# Side-chain swaps in a nanobody against an Exiguobacterium HPr domain-containing protein

The target was an HPr domain-containing protein from Exiguobacterium.

Target sequence: MEKTYHVTVERGFATLLTRCAHFALAHNVVIRLDSFRLEPTPEALVEALALPIGTHTELRLTVNDDSTVDEFERFLSTYQL

Starting nanobody, numbered sequentially rather than by an antibody scheme: QVQLQESGGGLVQAGGSLRLSCTTSGLTSSIFSISWFRQAPGEEREFVGAIVLGDGGTDYADSVKGRFTISRDNAKNTFYLQMNSLKTEDTAVYYCAALVNVSPGGIRAKLYWGQGTQVTVSS

Modelled complex:
């Protein structure tokens, strides 16, 4: 299943992107940010910080595990969706 | 540039505990996150867990969640991986890695690796 989130963050976006890359690694999933992909690889840690992402970004998470979705949503709640 | 040194590896029986340390030096104020990876012979490096310095948030691979904990000691520029309830499957060389912003005003990042410490879990 795929879940889509809209993120609006004016400060701390580098932290959000880094957490997304860690989440991808931790759960072996791909996270999409607009047209860009964060793969579950160490290289994605570096690539996440170079993404040309604005303050309004669409995040897409594809998983079949409800506890993983719940964990991601708890994380995102700190960034004012 | 950032330098990393792992320590605390060794031989431990299954069910036991071990704490690894990752001591950082150099431009440590530019570190965004500290991650732990491990590599068993003939396999690719596997993510274990990470801590983001900005918000203190942690993420762990599903295979270690509930058993491993990452913490930091700011006074010593040191990060720990506490490993409990160890299994033979946890046998690997453990690496810490630092995600560093190499352009303080920019968006350039680099990943620095330590040299690794061996953990062996015997049955």
């Amino acid at each position: 299943m795929e879940k889509t989130y809209h993120v609006t963050v004016e400060r701390g976006f580098a932290t959000l992107l880094t957490r997304c890359a860690h989440f991808a690694l931790a759960h072996n999933v791909v996270i999409r940010l607009d047209s860009f992909r964060l793969e579950p690889t160490p290289e994605a840690l570096v690539e996440a910080l170079a993404l040309p992402i604005g303050t309004h970004t669409e995040l897409r998470l594809t998983v079949n595990d409800d506890s993983t979705v719940d964990e991601f949503e708890r994380f995102l709640s700190t960034y004012q969706l | 540039q950032v330098q990393l040194q792992e320590s605390g590896g060794g031989l431990v029986q299954a069910g036991g505990s071990l704490r690894l340390s990752c001591t950082t030096s150099g431009l440590t104020s530019s570190i965004f996150s500290i991650s732990w990876f491990r590599q068993a012979p003939g396999e690719e490096r596997e993510f274990v867990g990470a801590i983001v310095l900005g918000d203190g948030g942690t993420d762990y691979a599903d295979s270690v969640k509930g058993r491993f904990t990452i913490s930091r000691d700011n006074a010593k520029n040191t990060f720990y991986l506490q490993m409990n309830s160890l299994k033979t499957e946890d046998t690997a060389v453990y690496y810490c890695a630092a995600l560093v912003n190499v352009s303080p005003g920019g968006i350039r990042a680099k990943l620095y690796w330590g040299q690794g410490t061996q953990v062996t879990v015997s049955s």

All structures and binding outcomes described here were predicted by computer, and none was measured.

## Ile107Phe and Ala109Val

The first candidate enlarged two CDR3 residues: Ile107, which touched target Leu49 and Ala50, and Ala109, which touched target Val46 and Leu49. Computed binding fell sharply, and the starting design remained the incumbent. No reliable complex emerged. The loop may have lacked room for more bulk, although neither swap was tested alone.

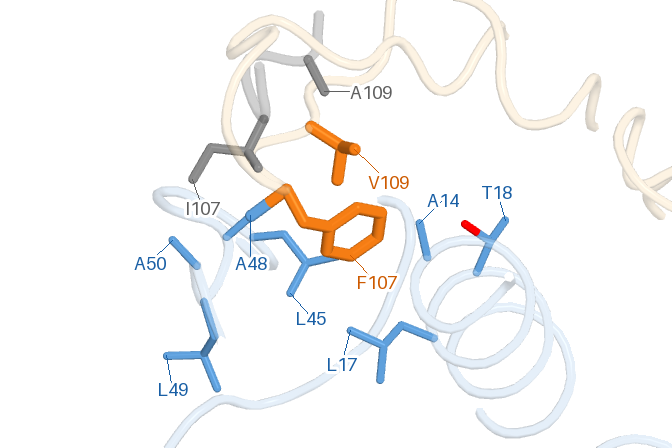
Ile107Phe and Ala109Val near target Leu45, Leu49 and Ala50, with old side chains gray, new ones orange and target residues blue. Here and below, any dashes link polar atoms that lie close in one sampled model; the description keeps to bonds found in a majority of the models.

## Ala50Gly and Asp59Glu

In CDR2, Ala50 and Asp59 both rested on target His22, and Asp59 also formed a salt bridge with target Arg19 near the like-charged Glu71. The swaps were predicted to improve binding and were kept. Gly50 only grazed His22, while Glu59 retained the aspartate's contacts and reached target Phe23. Binder Phe47 gained contact with His22, and binder Val52 with target Thr15. Removing the methyl group may have let the surfaces settle closer.

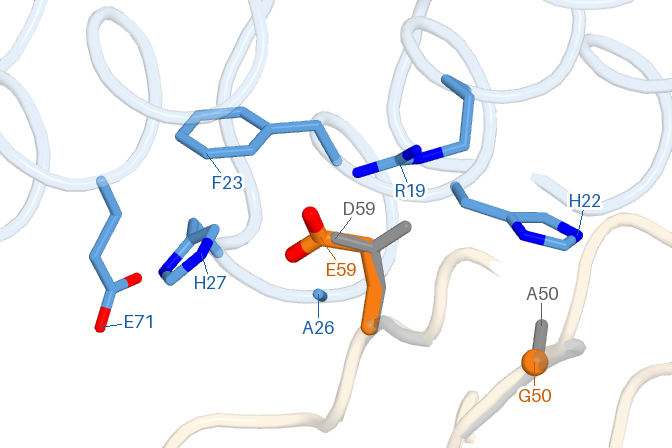
Asp59Glu and Ala50Gly with target Arg19, His22, Phe23 and Glu71.

## Phe32Val

This swap replaced a CDR1 ring that lay against target Ala14 and Leu49. Computed binding went up, and the candidate became the incumbent. Val32 contacted target Thr18 instead, suggesting that a compact hydrophobic group was sufficient here.

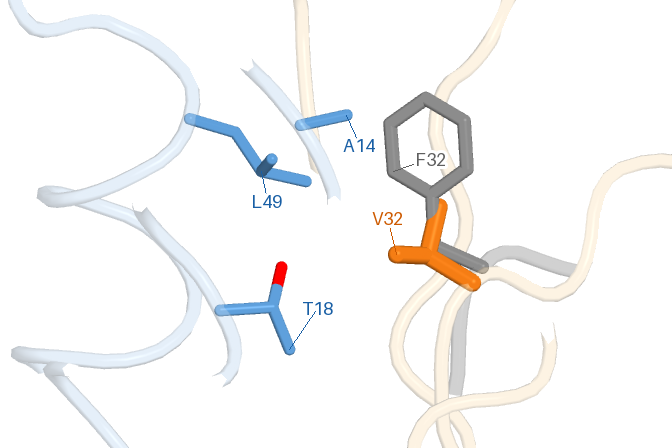
Phe32Val with target Ala14, Thr18 and Leu49.

## Val52Phe and Asn101Glu

Val52 in CDR2 sat against target Thr15, Thr18, Arg19 and His22, while Asn101 in CDR3 touched target Leu49. The pair was predicted to impair binding severely, and the nanobody could not be placed with confidence. A ring may have crowded the target helix, or a carboxylate may have been costly beside leucine.

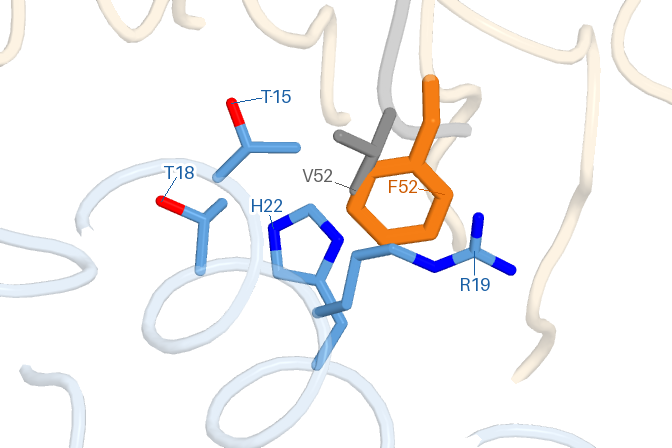
Val52Phe with target Thr15, Thr18, Arg19 and His22.

## Val32Tyr and Glu59Asp

In the incumbent, Val32 touched target Thr18, and Glu59 lay on target His22 and Phe23, close to Glu71. Computed binding was essentially unchanged, so the swaps were not adopted. Tyr32 reached target Ala14 and Leu49, as phenylalanine had. Asp59 formed a salt bridge with target Arg19 but left Phe23, and binder Ser35 lost a hydrogen bond to His22. Gains and losses may have cancelled.

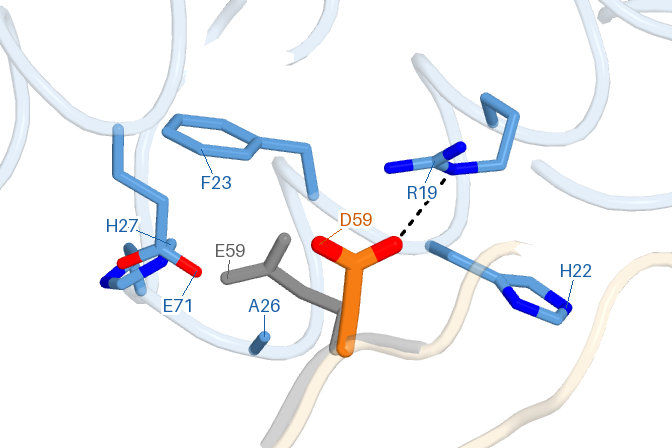
Glu59Asp with target Arg19, His22, Phe23 and Glu71.

## Ser33Leu and Gly50Arg

Both swaps enlarged binder residues facing target His22, which Ser33 in CDR1 hydrogen-bonded and Gly50 scarcely reached. Computed binding dropped steeply. The nanobody adopted a different pose, with Leu33 on target Glu73 and Ser77, and Arg50 hydrogen-bonded to Ser77 beside the target's like-charged Arg74. The original site probably could not accommodate the added volume.

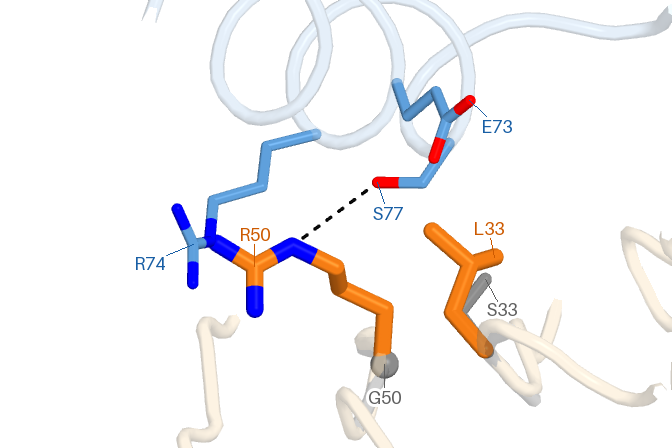
Ser33Leu and Gly50Arg with target Glu73, Arg74 and Ser77, the old binder superimposed on the new pose.

## Ile51Arg and Leu99Val

Ile51 in CDR2 made only marginal contact with target His22, whereas Leu99 in CDR3 pressed on target Leu45, Val46 and Leu49. Predicted binding improved, and both swaps were carried forward. Arg51 remained peripheral, and Val99 kept only Leu45. Binder Val32 moved from target Thr18 to Leu49, while binder Ser33 and Ser35 lost their hydrogen bonds to His22. These contacts did not readily explain the gain, and neither swap could be credited alone.

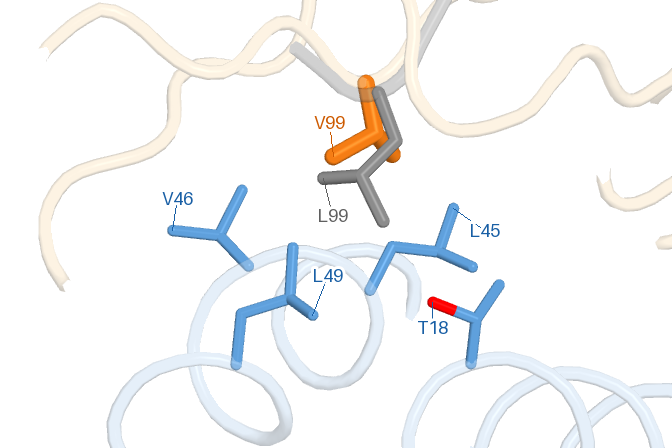
Leu99Val with target Thr18, Leu45, Val46 and Leu49.

## Arg51His and Thr58Asp

This candidate changed two CDR2 residues at the rim: Arg51, which brushed target His22, and Thr58, which brushed target Arg19. Computed binding went down, and the incumbent stayed. Both new residues remained marginal. Binder Gly56 gained a backbone hydrogen bond to Arg19, but binder Asp55 lost its salt bridge to that residue and its contact with target Thr15. The more negative loop may have rearranged at Asp55's expense.

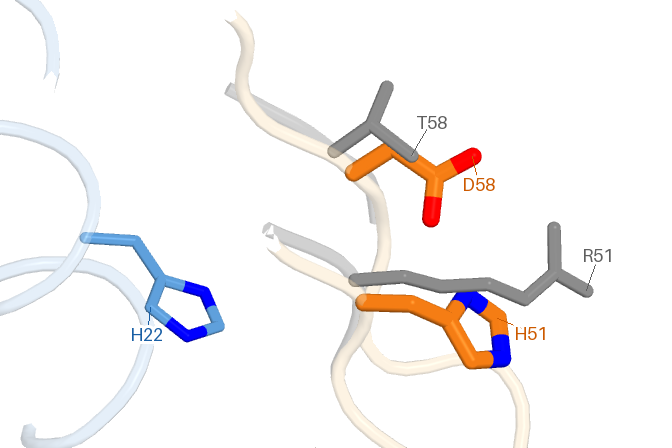
Arg51His and Thr58Asp with target His22.

## Gly50Ala

A single swap restored the starting alanine where binder Gly50 hardly met target His22. A large fall in computed binding followed. Ala50 pressed on His22 and binder Ser33 regained its hydrogen bond there, but binder Phe47 lost contact with the histidine. Binder Phe37 and Leu111 also parted from target Leu45. One methyl group apparently held the surfaces apart, which supported a role for glycine in the earlier gain.

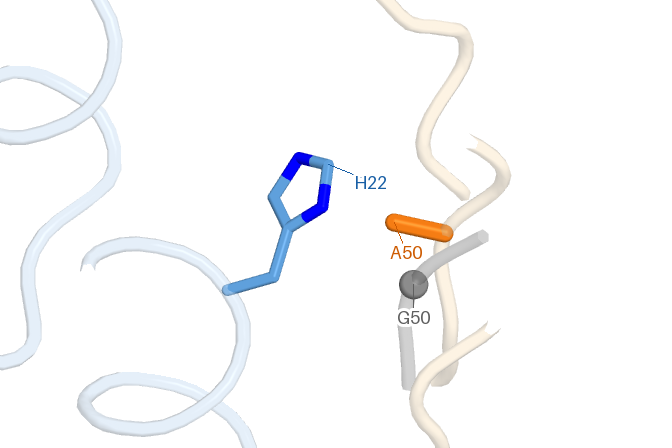
Gly50Ala with target His22.

## Gly50Gln and Leu111Met

Binder Gly50 lay just off target His22, and Leu111 in CDR3 rested on target Pro42 and Leu45. Together, the swaps were predicted to impair binding greatly, leaving no dependable pose. Given the alanine result, crowding by glutamine was a plausible cause; the effect of methionine could not be separated.

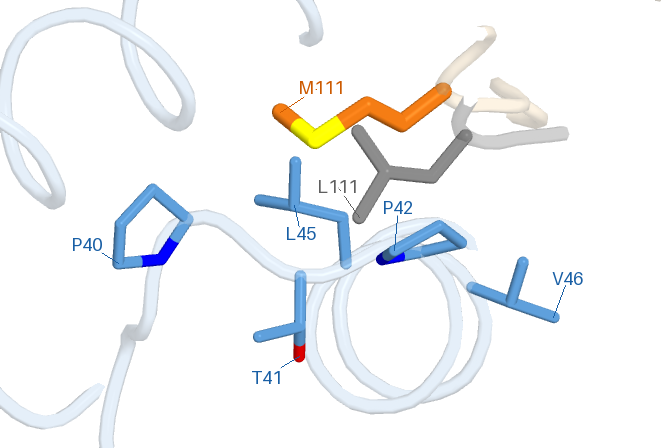
Leu111Met with target Pro42, Leu45 and Val46.

## Gly50Leu and Asp55Glu

Leucine replaced the binder glycine near target His22, and glutamate replaced Asp55, the CDR2 residue that touched target Thr15 and paired with Arg19. Computed binding was far lower, and no trustworthy complex was obtained. Bulk at position 50 was again suspect, although the longer acid could also have contributed.

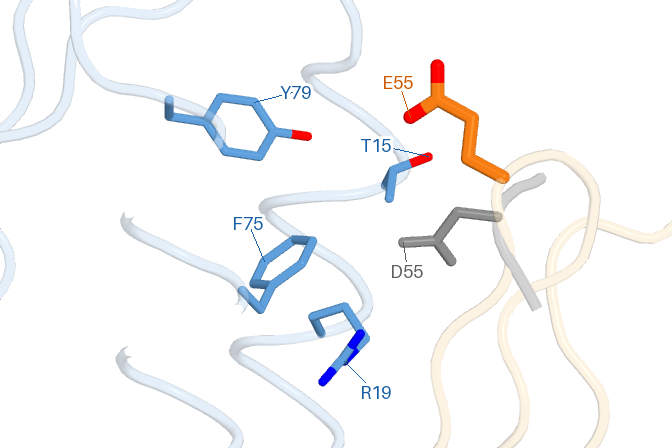
Asp55Glu with target Thr15, Arg19, Phe75 and Tyr79, the candidate superimposed on the earlier design's pose.

## Lys110Leu and Leu111Ala

In CDR3, Lys110 only skimmed target Val46, while Leu111 covered target Pro42 and Leu45. The swaps sent computed binding sharply down. The pose shifted, with Leu110 still marginal and Ala111 touching only Pro42. Binder Ile107 reached target Val9 and Phe13, but binder Val32, Phe37 and Asp55 lost target Leu49, Leu45 and Thr15, respectively. Shortening residue 111 probably removed a hydrophobic support.

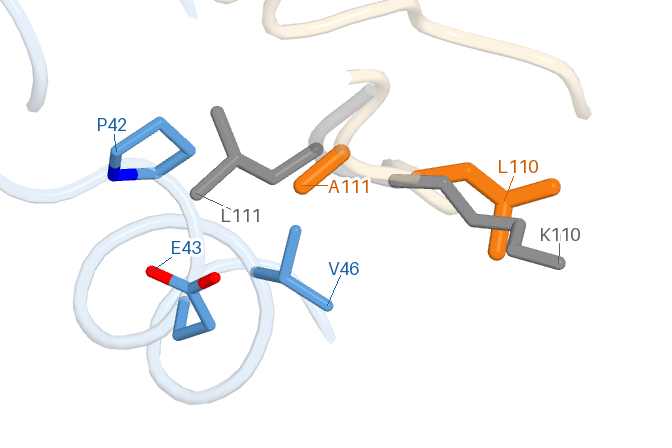
Leu111Ala and Lys110Leu with target Pro42, Glu43 and Val46, the old binder superimposed on the new pose.

## Ser35Gly and Asp55Tyr

Ser35 in CDR1 lightly contacted target His22 and Leu45, and binder Asp55 engaged target Thr15 and Arg19. Predicted binding deteriorated greatly, and the nanobody's placement was uncertain. Tyrosine could not supply the negative charge for the salt bridge, and glycine may have loosened its strand.

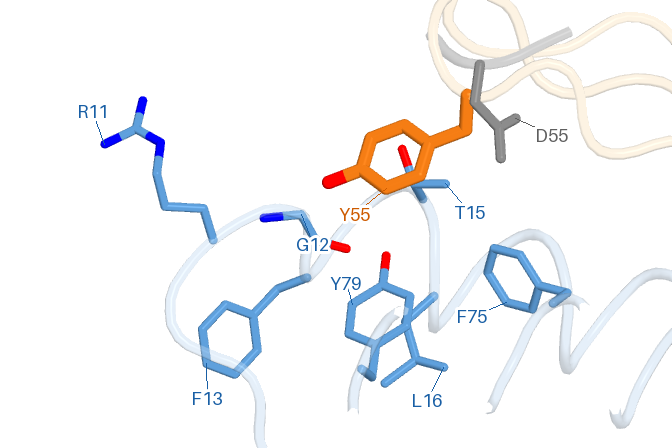
Asp55Tyr with target Phe13, Thr15, Phe75 and Tyr79, the candidate superimposed on the earlier design's pose.

## Val32Ala and Ser33Glu

Of these CDR1 neighbours, Val32 lay on target Leu49, and Ser33 sat at the edge of target Thr18 and His22. The candidate fell far below the incumbent in computed binding and gave no credible pose. Alanine may have surrendered hydrophobic contact, or glutamate may have forced a charge into a confined space.

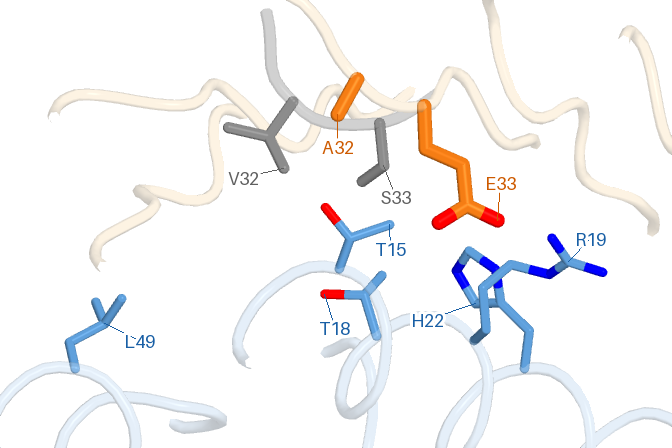
Ser33Glu and Val32Ala with target Thr18, Arg19, His22 and Leu49.

## Asp55Leu and Gly106Trp

Hydrophobic residues replaced binder Asp55, the partner of target Thr15 and Arg19, and Gly106 in CDR3, which just reached target Leu49. A severe loss of binding was predicted, with no well-defined complex to inspect. Removal of the salt bridge was one likely cost, and tryptophan may also have distorted CDR3.

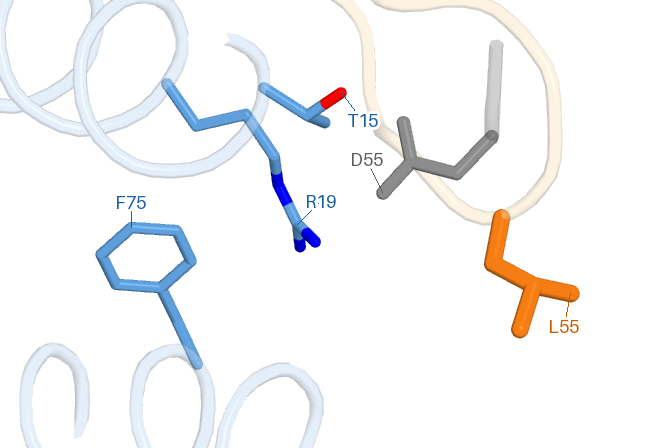
Asp55Leu with target Thr15, Arg19 and Phe75.

## Leu111Tyr

This swap put an aromatic ring where binder Leu111 met target Pro42 and Leu45. Computed binding plunged, and no pose could be assigned reliably. The larger, rigid ring and its hydroxyl presumably fitted this nonpolar patch less well than leucine.

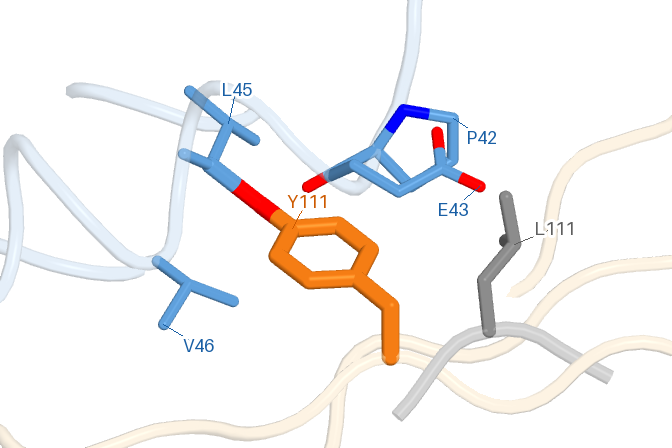
Leu111Tyr with target Pro42, Glu43, Leu45 and Val46.

## Arg51Gly and Asp55Glu

Binder Arg51 made glancing contact with target His22, while Asp55 held target Thr15 and Arg19. The pair was predicted to weaken binding greatly. Gly51 stayed marginal, and Glu55 found no steady partner. Binder Asp62 lost its hydrogen bond to target His27, and binder Leu111 left target Leu45. Negative charge alone thus seemed insufficient at position 55, although glycine may also have unsettled the loop.

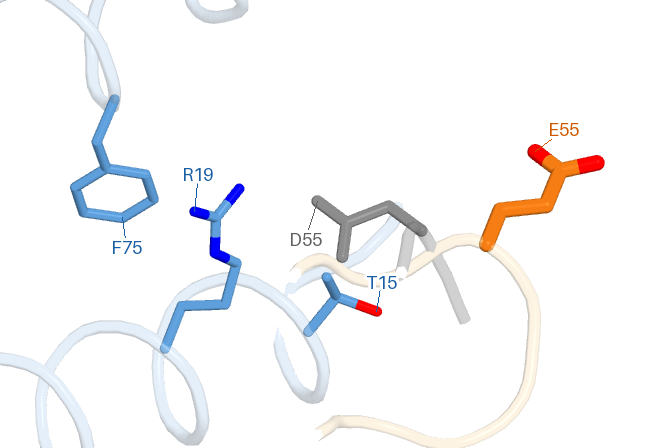
Asp55Glu with target Thr15, Arg19 and Phe75.

## Ala109Gly

This swap removed the CDR3 methyl group that rested on target Leu49. Computed binding went down by a wide margin. Gly109 barely reached target Val46 and Leu49, and binder Leu111 lost target Leu45. New hydrogen bonds, from binder Ser35 to target His22 and binder Asp55 to target Tyr79, evidently did not compensate. The alanine probably both filled space and steadied the loop.

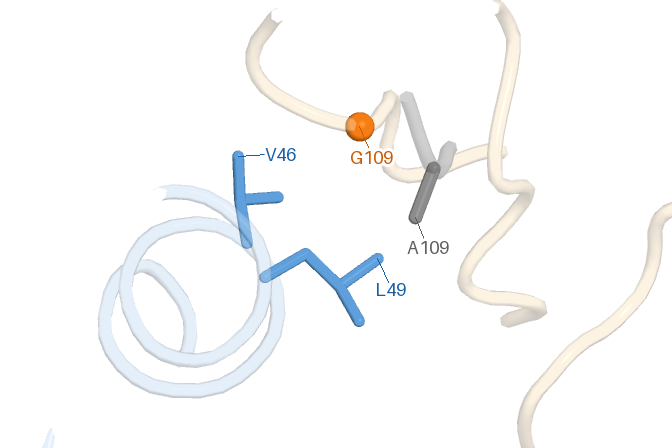
Ala109Gly with target Val46 and Leu49.

## The resulting design and the target's preferences

The best design carried Phe32Val, Ala50Gly, Ile51Arg, Asp59Glu and Leu99Val, and its predicted binding was far better than that of the starting nanobody.

Final sequence: QVQLQESGGGLVQAGGSLRLSCTTSGLTSSIVSISWFRQAPGEEREFVGGRVLGDGGTEYADSVKGRFTISRDNAKNTFYLQMNSLKTEDTAVYYCAAVVNVSPGGIRAKLYWGQGTQVTVSS

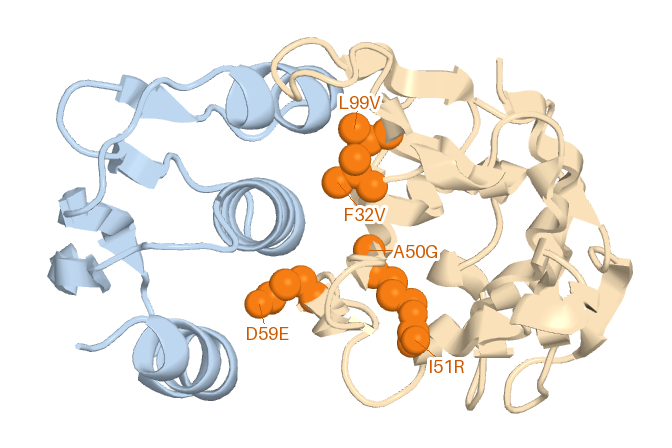
The whole final complex, with the target pale blue, the binder pale orange and side chains that differ from the start as orange spheres.

The predictions favored a closely fitted hydrophobic surface over target Pro42, Leu45 and Leu49, supplied by binder Val32, Val99, Ala109 and Leu111 together with framework Phe37 and Trp113. Alanine was preferred to glycine at 109, and leucine to tyrosine at 111. Loss of the contact between binder Leu111 and target Leu45 recurred in several large declines.

Opposite target His22, they favored glycine at binder position 50, which apparently let framework Phe47 lie across target His22, Leu25 and Ala26. Nearby, they favored retaining the binder's compact Val52 and short, acidic Asp55 against target Thr15 and Arg19, although those positions were changed only in paired swaps. Binder Glu59 lay along target His22, Phe23 and Ala26, but its advantage over aspartate was never isolated. Binder Asp62 and Lys65, both left unchanged, added a hydrogen bond to target His27 and a salt bridge to target Glu71, respectively.

The predictions disfavored every side chain tried at binder position 50, every candidate that replaced Asp55, and those that added aromatic bulk to CDR3. Overall, they favored close nonpolar packing and a preserved salt bridge to target Arg19 over extra hydrogen bonds to target His22.